# Nanobody edits at the MreC interface

The target is cell shape-determining protein MreC, from a marine metagenome.

Target sequence: MLKEQLIQFTLMNSELESYHQENVRLKEMLNFTINQPLHFITANVVNHNFGLPTNSITIDVGAKDSIVENLTVMDENGLLGKTIQVGDHAALTQLITDKNFRVSIRIGQDRALGLFIPTHGKYGLLEGVRKSMPLTEGEIAYTSGISEIYPPNIPVARVVSIKRDENNPFQHIVVELVGSLENLDYVFVIL

Starting nanobody, numbered sequentially along the chain: QVQLQESGGGLVQPGGSLRLSCAASGRTVSAFAMGWFRQAPGKGREFVASIDPSGSDTDYTDSVKGRFTISRDNAKNTMYLQMNNLKPEDTATYYCARGLIAQPMTSAEGYLHWGQGTQVTVSS

Predicted structure:
Amino acid sequence: MLKEQLIQFTLMNSELESYHQENVRLKEMLNFTINQPLHFITANVVNHNFGLPTNSITIDVGAKDSIVENLTVMDENGLLGKTIQVGDHAALTQLITDKNFRVSIRIGQDRALGLFIPTHGKYGLLEGVRKSMPLTEGEIAYTSGISEIYPPNIPVARVVSIKRDENNPFQHIVVELVGSLENLDYVFVIL
Amino acid sequence: QVQLQESGGGLVQPGGSLRLSCAASGRTVSAFAMGWFRQAPGKGREFVASIDPSGSDTDYTDSVKGRFTISRDNAKNTMYLQMNNLKPEDTATYYCARGLIAQPMTSAEGYLHWGQGTQVTVSS
């Protein structure tokens, strides 16, 4: 009974992911997302949570402002992170520089999929981008919209260097975050 | 912070043309969608046109399709609106706006930074 339900749940999740991928592709071809309103609120950064295991900030909006966990947080330049704990009037936000932060991205004219991984400071890597995909320095990686957390088309990082190795099917891509991680005064939370 | 400045407005006869420019300063806007909105006296802001970062994904309100062309030059950090075959109903203050994200949006809620506006008057 329970094992059978887990197997059926797993199969349903796989099928839902397949339908989600097809829906994303169709919407991109038809530009359906052009007509979807984007709702956000502005929040002040009231603390940088130094000394905690998670690299995070505290923002001055919470459940009383309709904030829940796993909402996208960005500034005027791009992605900063996501909400991870929510009080009545404040929320803890995991920053994109946190070592455990991951976000699926798309980049280049072919909209190649990859995974952003922070490394140090304002830098990170894009993993999983095949070397057959044309890329140039200065290109912007955007959120892919595959996850339920991050809407598509949010700027994440700019390509700083690309290295292709004959024996590696993937490119080595160093990127620089576009969000302003210094002087964080206020942020936008995507609802 | 991004600052947007429209230019190119003026008085023109029906059937005439104008080219509006939106110069961005302070920061590059090349990673974001851009849009044009307009506001006639006593009316709300109306969507006119939008464009994605690459310049290939554009949208227009129905009343301007075929007459207006949105474009951008990311090297100059500037967006344009070529307005042909202007009609009296095109009379409005035209605003440029920078989107919050790269997706072109048709509602003002999708835009974060706004210019001061430039007046376009189409009068015989």
């Amino acid at each position: 009974m329970l094992k059978e339900q887990l197997i059926q749940f797993t199969l349903m999740n796989s099928e839902l992911e397949s339908y989600h991928q097809e829906n994303v592709r169709l919407k991109e071809m038809l530009n359906f997302t052009i007509n979807q309103p984007l709702h956000f609120i502005t929040a002040n950064v009231v603390n940088h949570n130094f000394g905690l295991p998670t690299n995070s900030i505290t923002i001055d909006v919470g459940a009383k402002d309709s904030i829940v966990e796993n909402l996208t947080v960005m500034d005027e330049n791009g992605l900063l992170g996501k909400t991870i704990q929510v009080g009545d009037h404040a929320a803890l936000t995991q920053l994109i520089t946190d070592k455990n932060f991951r976000v699926s991205i798309r980049i280049g004219q072919d909209r190649a999929l990859g995974l952003f991984i922070p490394t140090h400071g304002k830098y990170g890597l894009l993993e999983g981008v095949r070397k057959s995909m044309p890329l140039t320095e200065g290109e912007i990686a955007y959120t892919s919209g595959i996850s339920e957390i991050y809407p598509p088309n949010i700027p994440v990082a700019r390509v700083v260097s690309i290295k292709r190795d004959e024996n590696n099917p993937f490119q080595h891509i160093v990127v620089e975050l576009v969000g302003s991680l210094e002087n964080l005064d206020y942020v936008f939370v995507i609802l | 912070q991004v600052q947007l400045q429209e230019s190119g407005g003026g008085l023109v006869q029906p059937g005439g043309s104008l080219r509006l420019s939106c110069a961005a300063s302070g920061r590059t806007v090349s990673a974001f969608a851009m849009g044009w909105f307009r506001q006639a006296p006593g009316k709300g802001r109306e969507f006119v046109a939008s464009i994605d970062p690459s310049g290939s994904d554009t949208d227009y309100t129905d009343s301007v399709k075929g007459r207006f062309t949105i474009s951008r030059d990311n090297a100059k950090n500037t967006m344009y609106l070529q307005m042909n075959n202007l009609k009296p109903e095109d009379t409005a203050t035209y605003y440029c706006a920078r989107g919050l994200i790269a997706q072109p949006m048709t509602s003002a809620e999708g835009y974060l930074h706004w210019g001061q506006g430039t007046q376009v008057t189409v009068s015989s």

All structures and binding outcomes here came from prediction, and none was measured.

## CDR3 and its neighboring loops

The mutant A102Y was disfavored by the calculation. The binder's Ala102 had rested against the target's Tyr142 and Asn153, sharing a backbone hydrogen bond with the latter. With tyrosine, the binder could not be placed reliably. A backbone pairing holds chains close together, so there may have been little room for a ring.

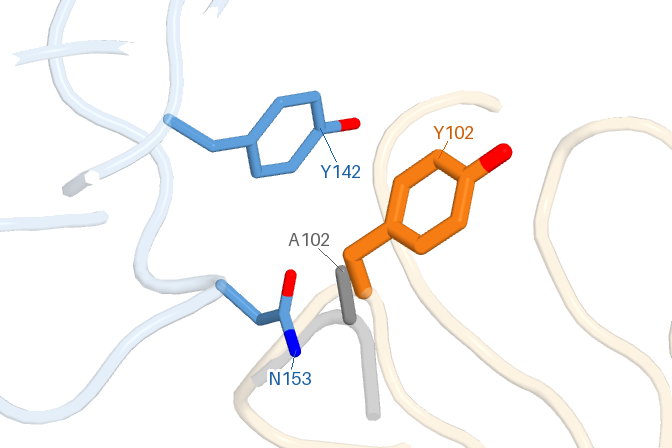
A102Y beside Tyr142 and Asn153, with the old side chain gray, the new one orange and the target's residues blue. The close-ups each come from a single predicted structure, whose polar contacts are dashed; the text goes by what most predictions agree on, which may be fewer bonds.

The calculation strongly disfavored S107Y. Ser107 of the binder had only grazed the target's Pro37, and the mutant's position was uncertain. So faint a contact did not explain the loss, though a bulky ring may have disturbed the shape of CDR3.

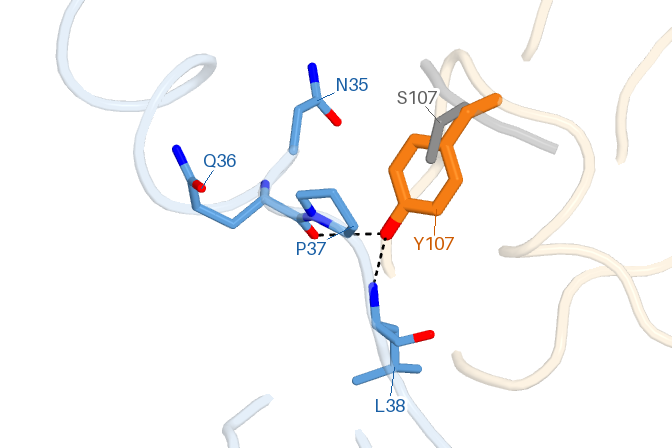
S107Y with the target's Asn35, Gln36, Pro37 and Leu38.

A102Y+E109I was also heavily disfavored, and gave no dependable complex. Besides placing tyrosine by the target's Asn153, it replaced a glutamate that had lightly brushed the target's Pro37, Leu38 and Phe40. Those nonpolar neighbors did not make isoleucine a rescue for A102Y.

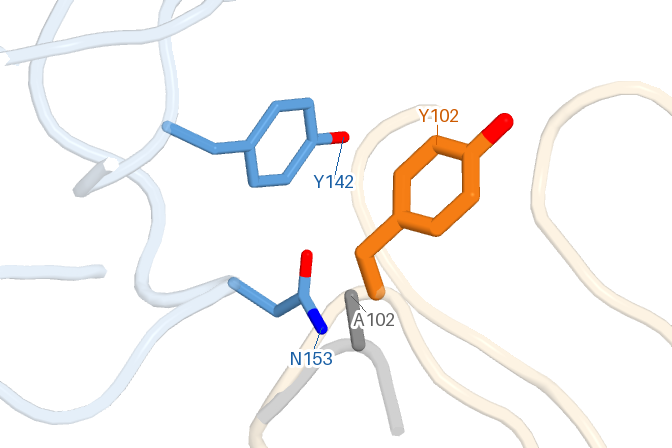
The A102Y edit of this pair, with the target's Tyr142 and Asn153.

A31V+H113R was disfavored by a wide margin. Ala31 in CDR1 had touched the target's Ile140 and Pro155 and made a backbone hydrogen bond to Tyr142, while the binder's His113 had hydrogen-bonded to the target's Glu76. No trustworthy arrangement emerged. Valine branches close to the backbone and arginine reaches farther than histidine, so either could have fitted poorly.

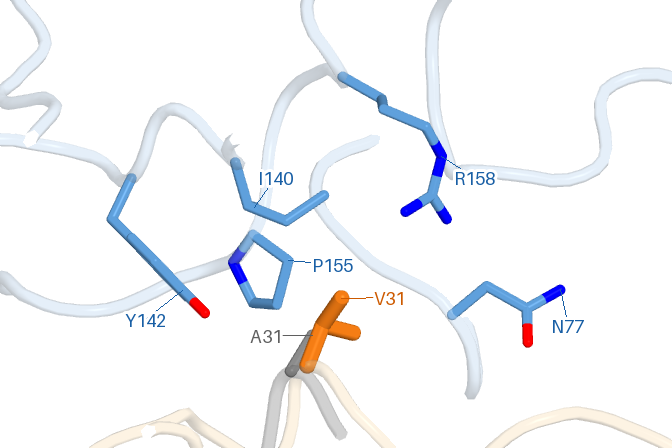
A31V among the target's Asn77, Ile140, Tyr142, Pro155 and Arg158.

The calculation disfavored L100Y. Leu100 in CDR3 had filled a hydrophobic patch formed by the target's Leu38, Phe40, Met74 and Phe188. Tyrosine kept Leu38 and Phe40 and hydrogen-bonded to the Leu38 backbone, but lost Met74 and Phe188. The binder's Ile101 also left Met74, and its Gln103 stopped leaning on Asn153. New contacts from the binder's Gln103 to Asn35 and Glu109 to Pro37 did not compensate, suggesting that the rigid, polar-tipped ring had unseated the loop.

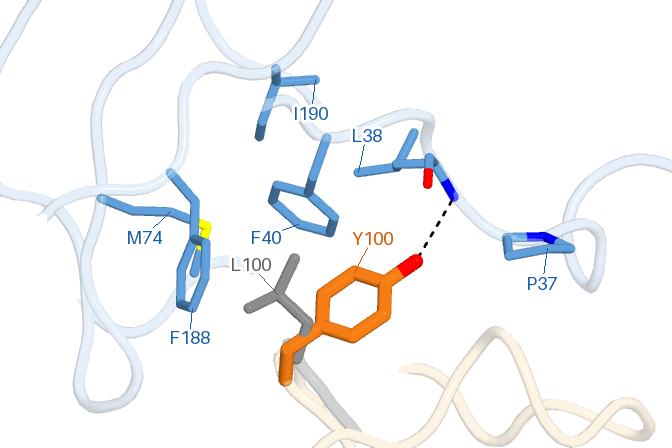
L100Y with the target's Pro37, Leu38, Phe40, Met74, Phe188 and Ile190.

## The loops around Tyr142 and Glu76 of the target

P53W was strongly disfavored by the calculation. Pro53 in CDR2 had made only glancing contact with the target's Tyr142, and the tryptophan mutant could not be positioned with confidence. The proline may have mattered more for shaping its loop than for touching MreC.

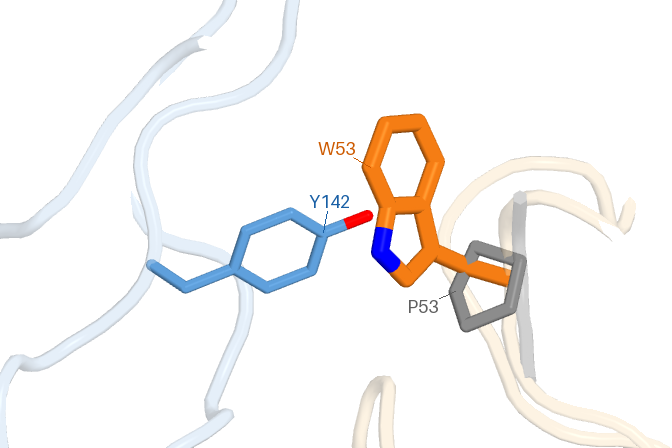
P53W laid onto the earlier design's pose, next to the target's Tyr142.

P53T+A102I, too, was sharply disfavored and left the binder's placement unresolved. It removed the same proline and put a branched side chain where the binder's Ala102 had met the target's Tyr142 and Asn153. The result fitted a need for both original residues, without separating their effects.

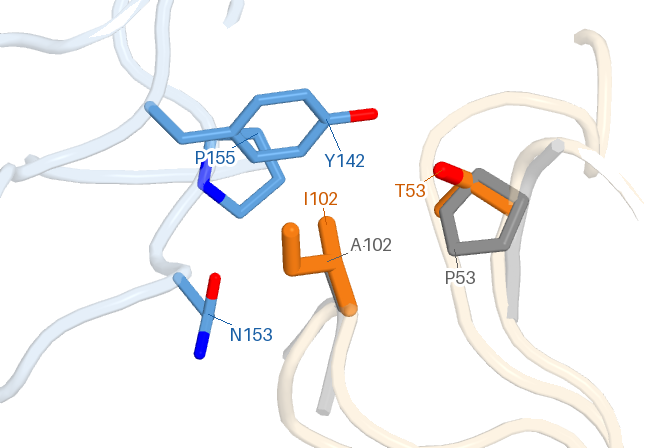
P53T+A102I laid onto the earlier design's pose, with the target's Tyr142, Asn153 and Pro155.

For F32L+G110L, the calculation was strongly unfavorable and the structure unreliable. The binder's Phe32 had lain against the target's Asn77 and Pro155, and its Gly110 had just reached Leu38. Losing the flat aromatic face or adding a bulky nonpolar group at 110 could each have been responsible.

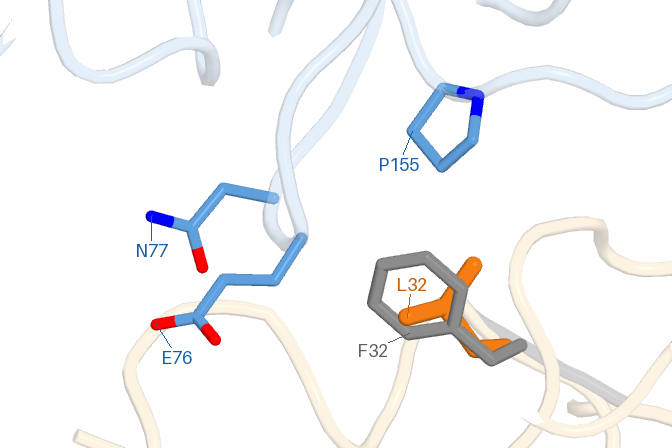
F32L with the target's Glu76, Asn77 and Pro155.

R98Q was heavily disfavored on its own. Arg98, at the base of CDR3, had hydrogen-bonded to the backbone of the target's Glu76, and glutamine yielded no credible complex. Being shorter and neutral, it probably could not replace the arginine beside this acidic residue. The starting design remained the running best.

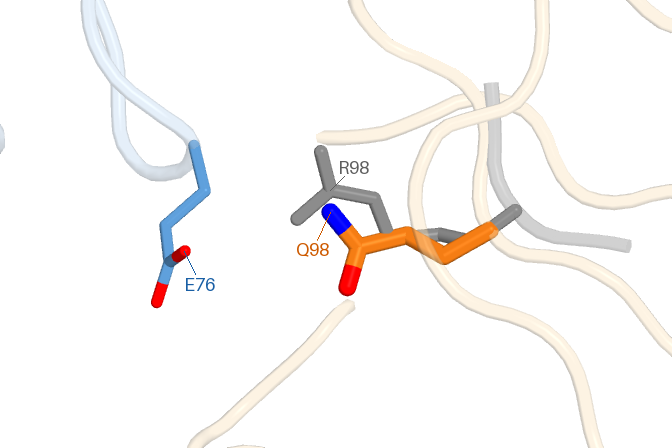
R98Q beside the target's Glu76.

## The nonpolar surfaces under CDR1 and CDR3

A31M was favored by the calculation and became the running best. Methionine retained alanine's contacts with the target's Ile140 and Pro155 and its backbone hydrogen bond to Tyr142, while adding packing against Tyr142 and Val178. The binder's Glu109 also gained a hydrogen bond to the target's His39. A long, unbranched side chain apparently reached nonpolar surface that alanine had left uncovered, so size alone was unlikely to explain the earlier result with valine.

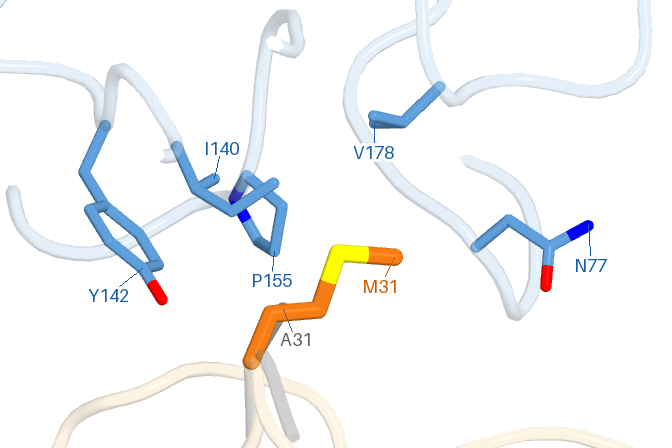
A31M among the target's Asn77, Ile140, Tyr142, Pro155 and Val178.

The calculation favored L100M over that design, and the edit was carried forward. Methionine touched the same target residues as leucine: Leu38, Phe40, Met74 and Phe188. The contacts therefore did not explain the gain, although a flexible chain may have followed this patch more closely than leucine or tyrosine could.

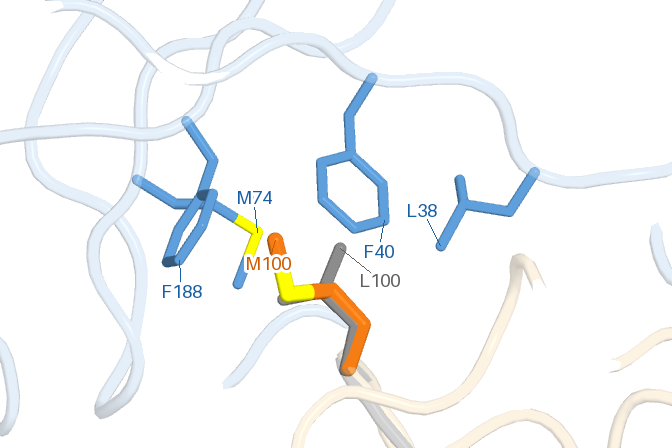
L100M with the target's Leu38, Phe40, Met74 and Phe188.

## CDR2 and the target's loop at Pro37 and Leu38

D57S+G110N was favored, and both edits joined the running best. Position 57 in CDR2 had no lasting target contact with either residue. In CDR3, Asn110 went beyond glycine's faint touch, nestling against the target's Pro37 and Leu38 and hydrogen-bonding to the Leu38 backbone. Meanwhile the binder's Met31 lost its packing against Tyr142, and its Met100 left Leu38. The new polar anchor was the likelier source of the gain, but removing the aspartate's charge may also have helped.

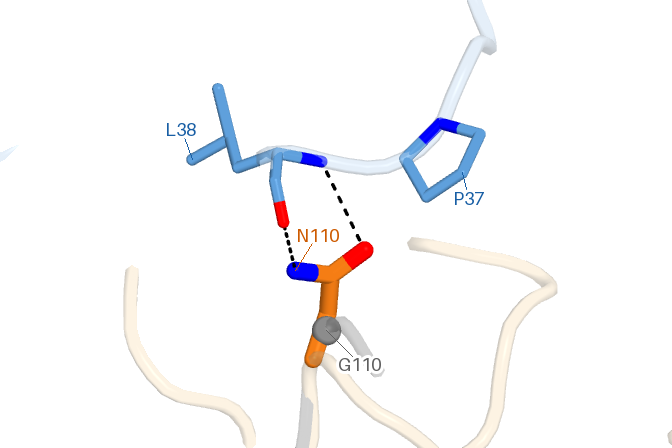
G110N beside the target's Pro37 and Leu38.

The mutant S54F+D59G was favored by the calculation and took over as the running best. Ser54 in CDR2 had made no consistent contact, whereas phenylalanine settled against the target's Tyr142. Glycine at 59 gave up aspartate's marginal touch on the target's Asn35, and the binder's Gln103 lost its hydrogen bond to that residue. Contact between the two aromatic rings plausibly outweighed these losses, though neither edit was tested alone.

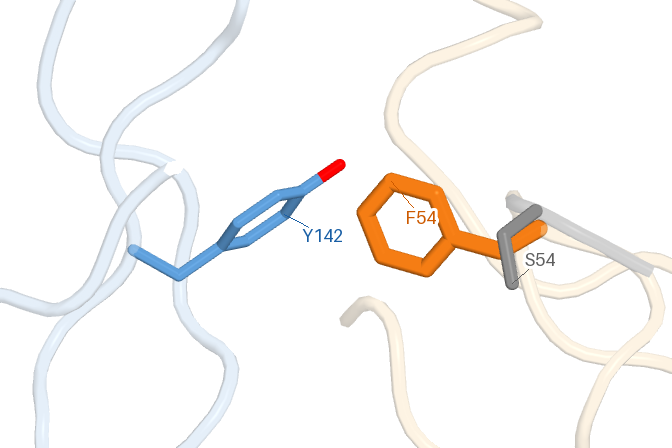
S54F next to the target's Tyr142.

F54Y+M105F was neither favored nor disfavored, so the running best stood. Tyrosine at 54 touched the target's Gln109 instead of Tyr142. Phenylalanine at 105 kept methionine's contacts with the target's Pro37 and Leu38 and added Gln36. Elsewhere in the binder, Glu109 gained Pro37, while Ile101 lost Leu38 and Gln103 lost its packing against Asn153. Gains and losses may simply have balanced.

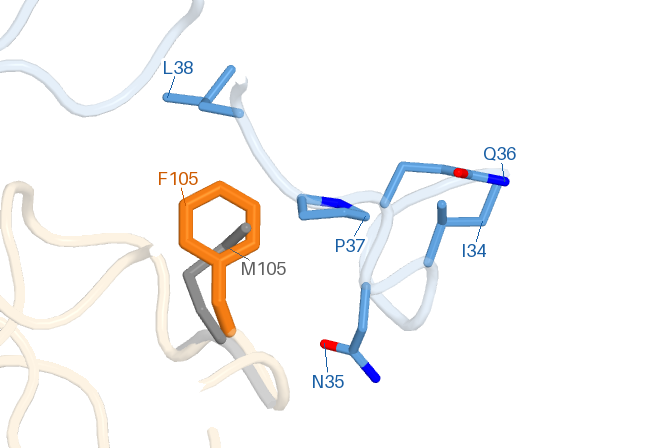
M105F with the target's Ile34, Asn35, Gln36, Pro37 and Leu38.

The calculation strongly disfavored I101V+N110E, and neither edit was kept. The binder's Ile101 had spanned the target's Leu38, Met74, Asn153 and Ile154, but valine, one carbon smaller, held only Leu38. Glu110 preserved asparagine's contacts and its hydrogen bond to the Leu38 backbone, and the binder's Gln103 regained its bond to the target's Asn35. The lost packing at 101 was the more evident cause, although the added charge at 110 could have contributed.

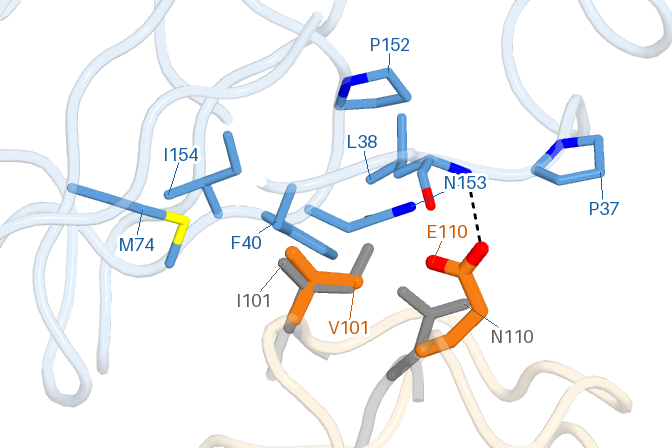
I101V+N110E with the target's Pro37, Leu38, Phe40, Met74, Pro152, Asn153 and Ile154.

## The interface as a whole

The best design overall carried A31M+S54F+D57S+D59G+L100M+G110N. The calculation favored it strongly over the start and placed it confidently on MreC.

Final sequence: QVQLQESGGGLVQPGGSLRLSCAASGRTVSMFAMGWFRQAPGKGREFVASIDPFGSSTGYTDSVKGRFTISRDNAKNTMYLQMNNLKPEDTATYYCARGMIAQPMTSAENYLHWGQGTQVTVSS

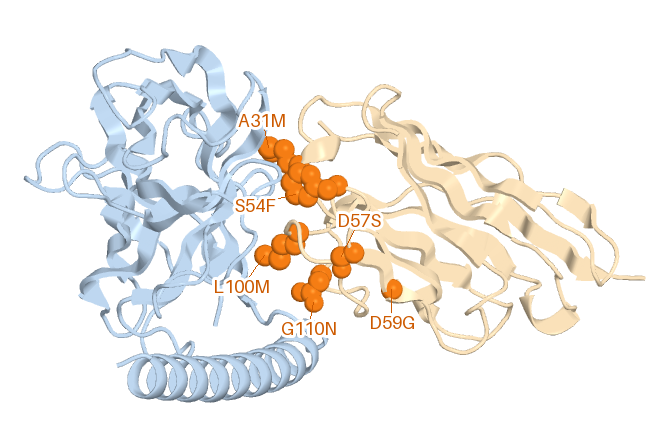
The whole final complex, with the target pale blue, the binder pale orange and the side chains that differ from the start as orange spheres.

The predictions favored a CDR3 with nonpolar, aliphatic side chains at its center: methionine at 100 against the target's Phe40, Met74 and Phe188, and isoleucine at 101 reaching Met74 and Ile154. Beside them, they favored a small alanine at 102, paired with the backbone of the target's Asn153. In CDR1, they preferred methionine at 31 over the target's Ile140, Pro155 and Val178.

The preferred polar anchors were the binder's Arg98 and His113 at the target's Glu76, and Asn110 at the Leu38 backbone. Phenylalanine at 32 by the target's Pro155 and at 54 by Tyr142 completed the surface. The evidence for positions 32, 54, 101, 110 and 113 came only from paired edits. One possible weakness remained: the binder's Arg27, originally salt-bridged to the target's Glu76, ended near the like-charged Arg158.

The predictions argued against tyrosine at binder positions 100, 102 or 107, glutamine at 98 and, less conclusively, replacing Pro53 or shortening Ile101. They favored extending onto nearby target surface while preserving the central packing and backbone hydrogen bonds.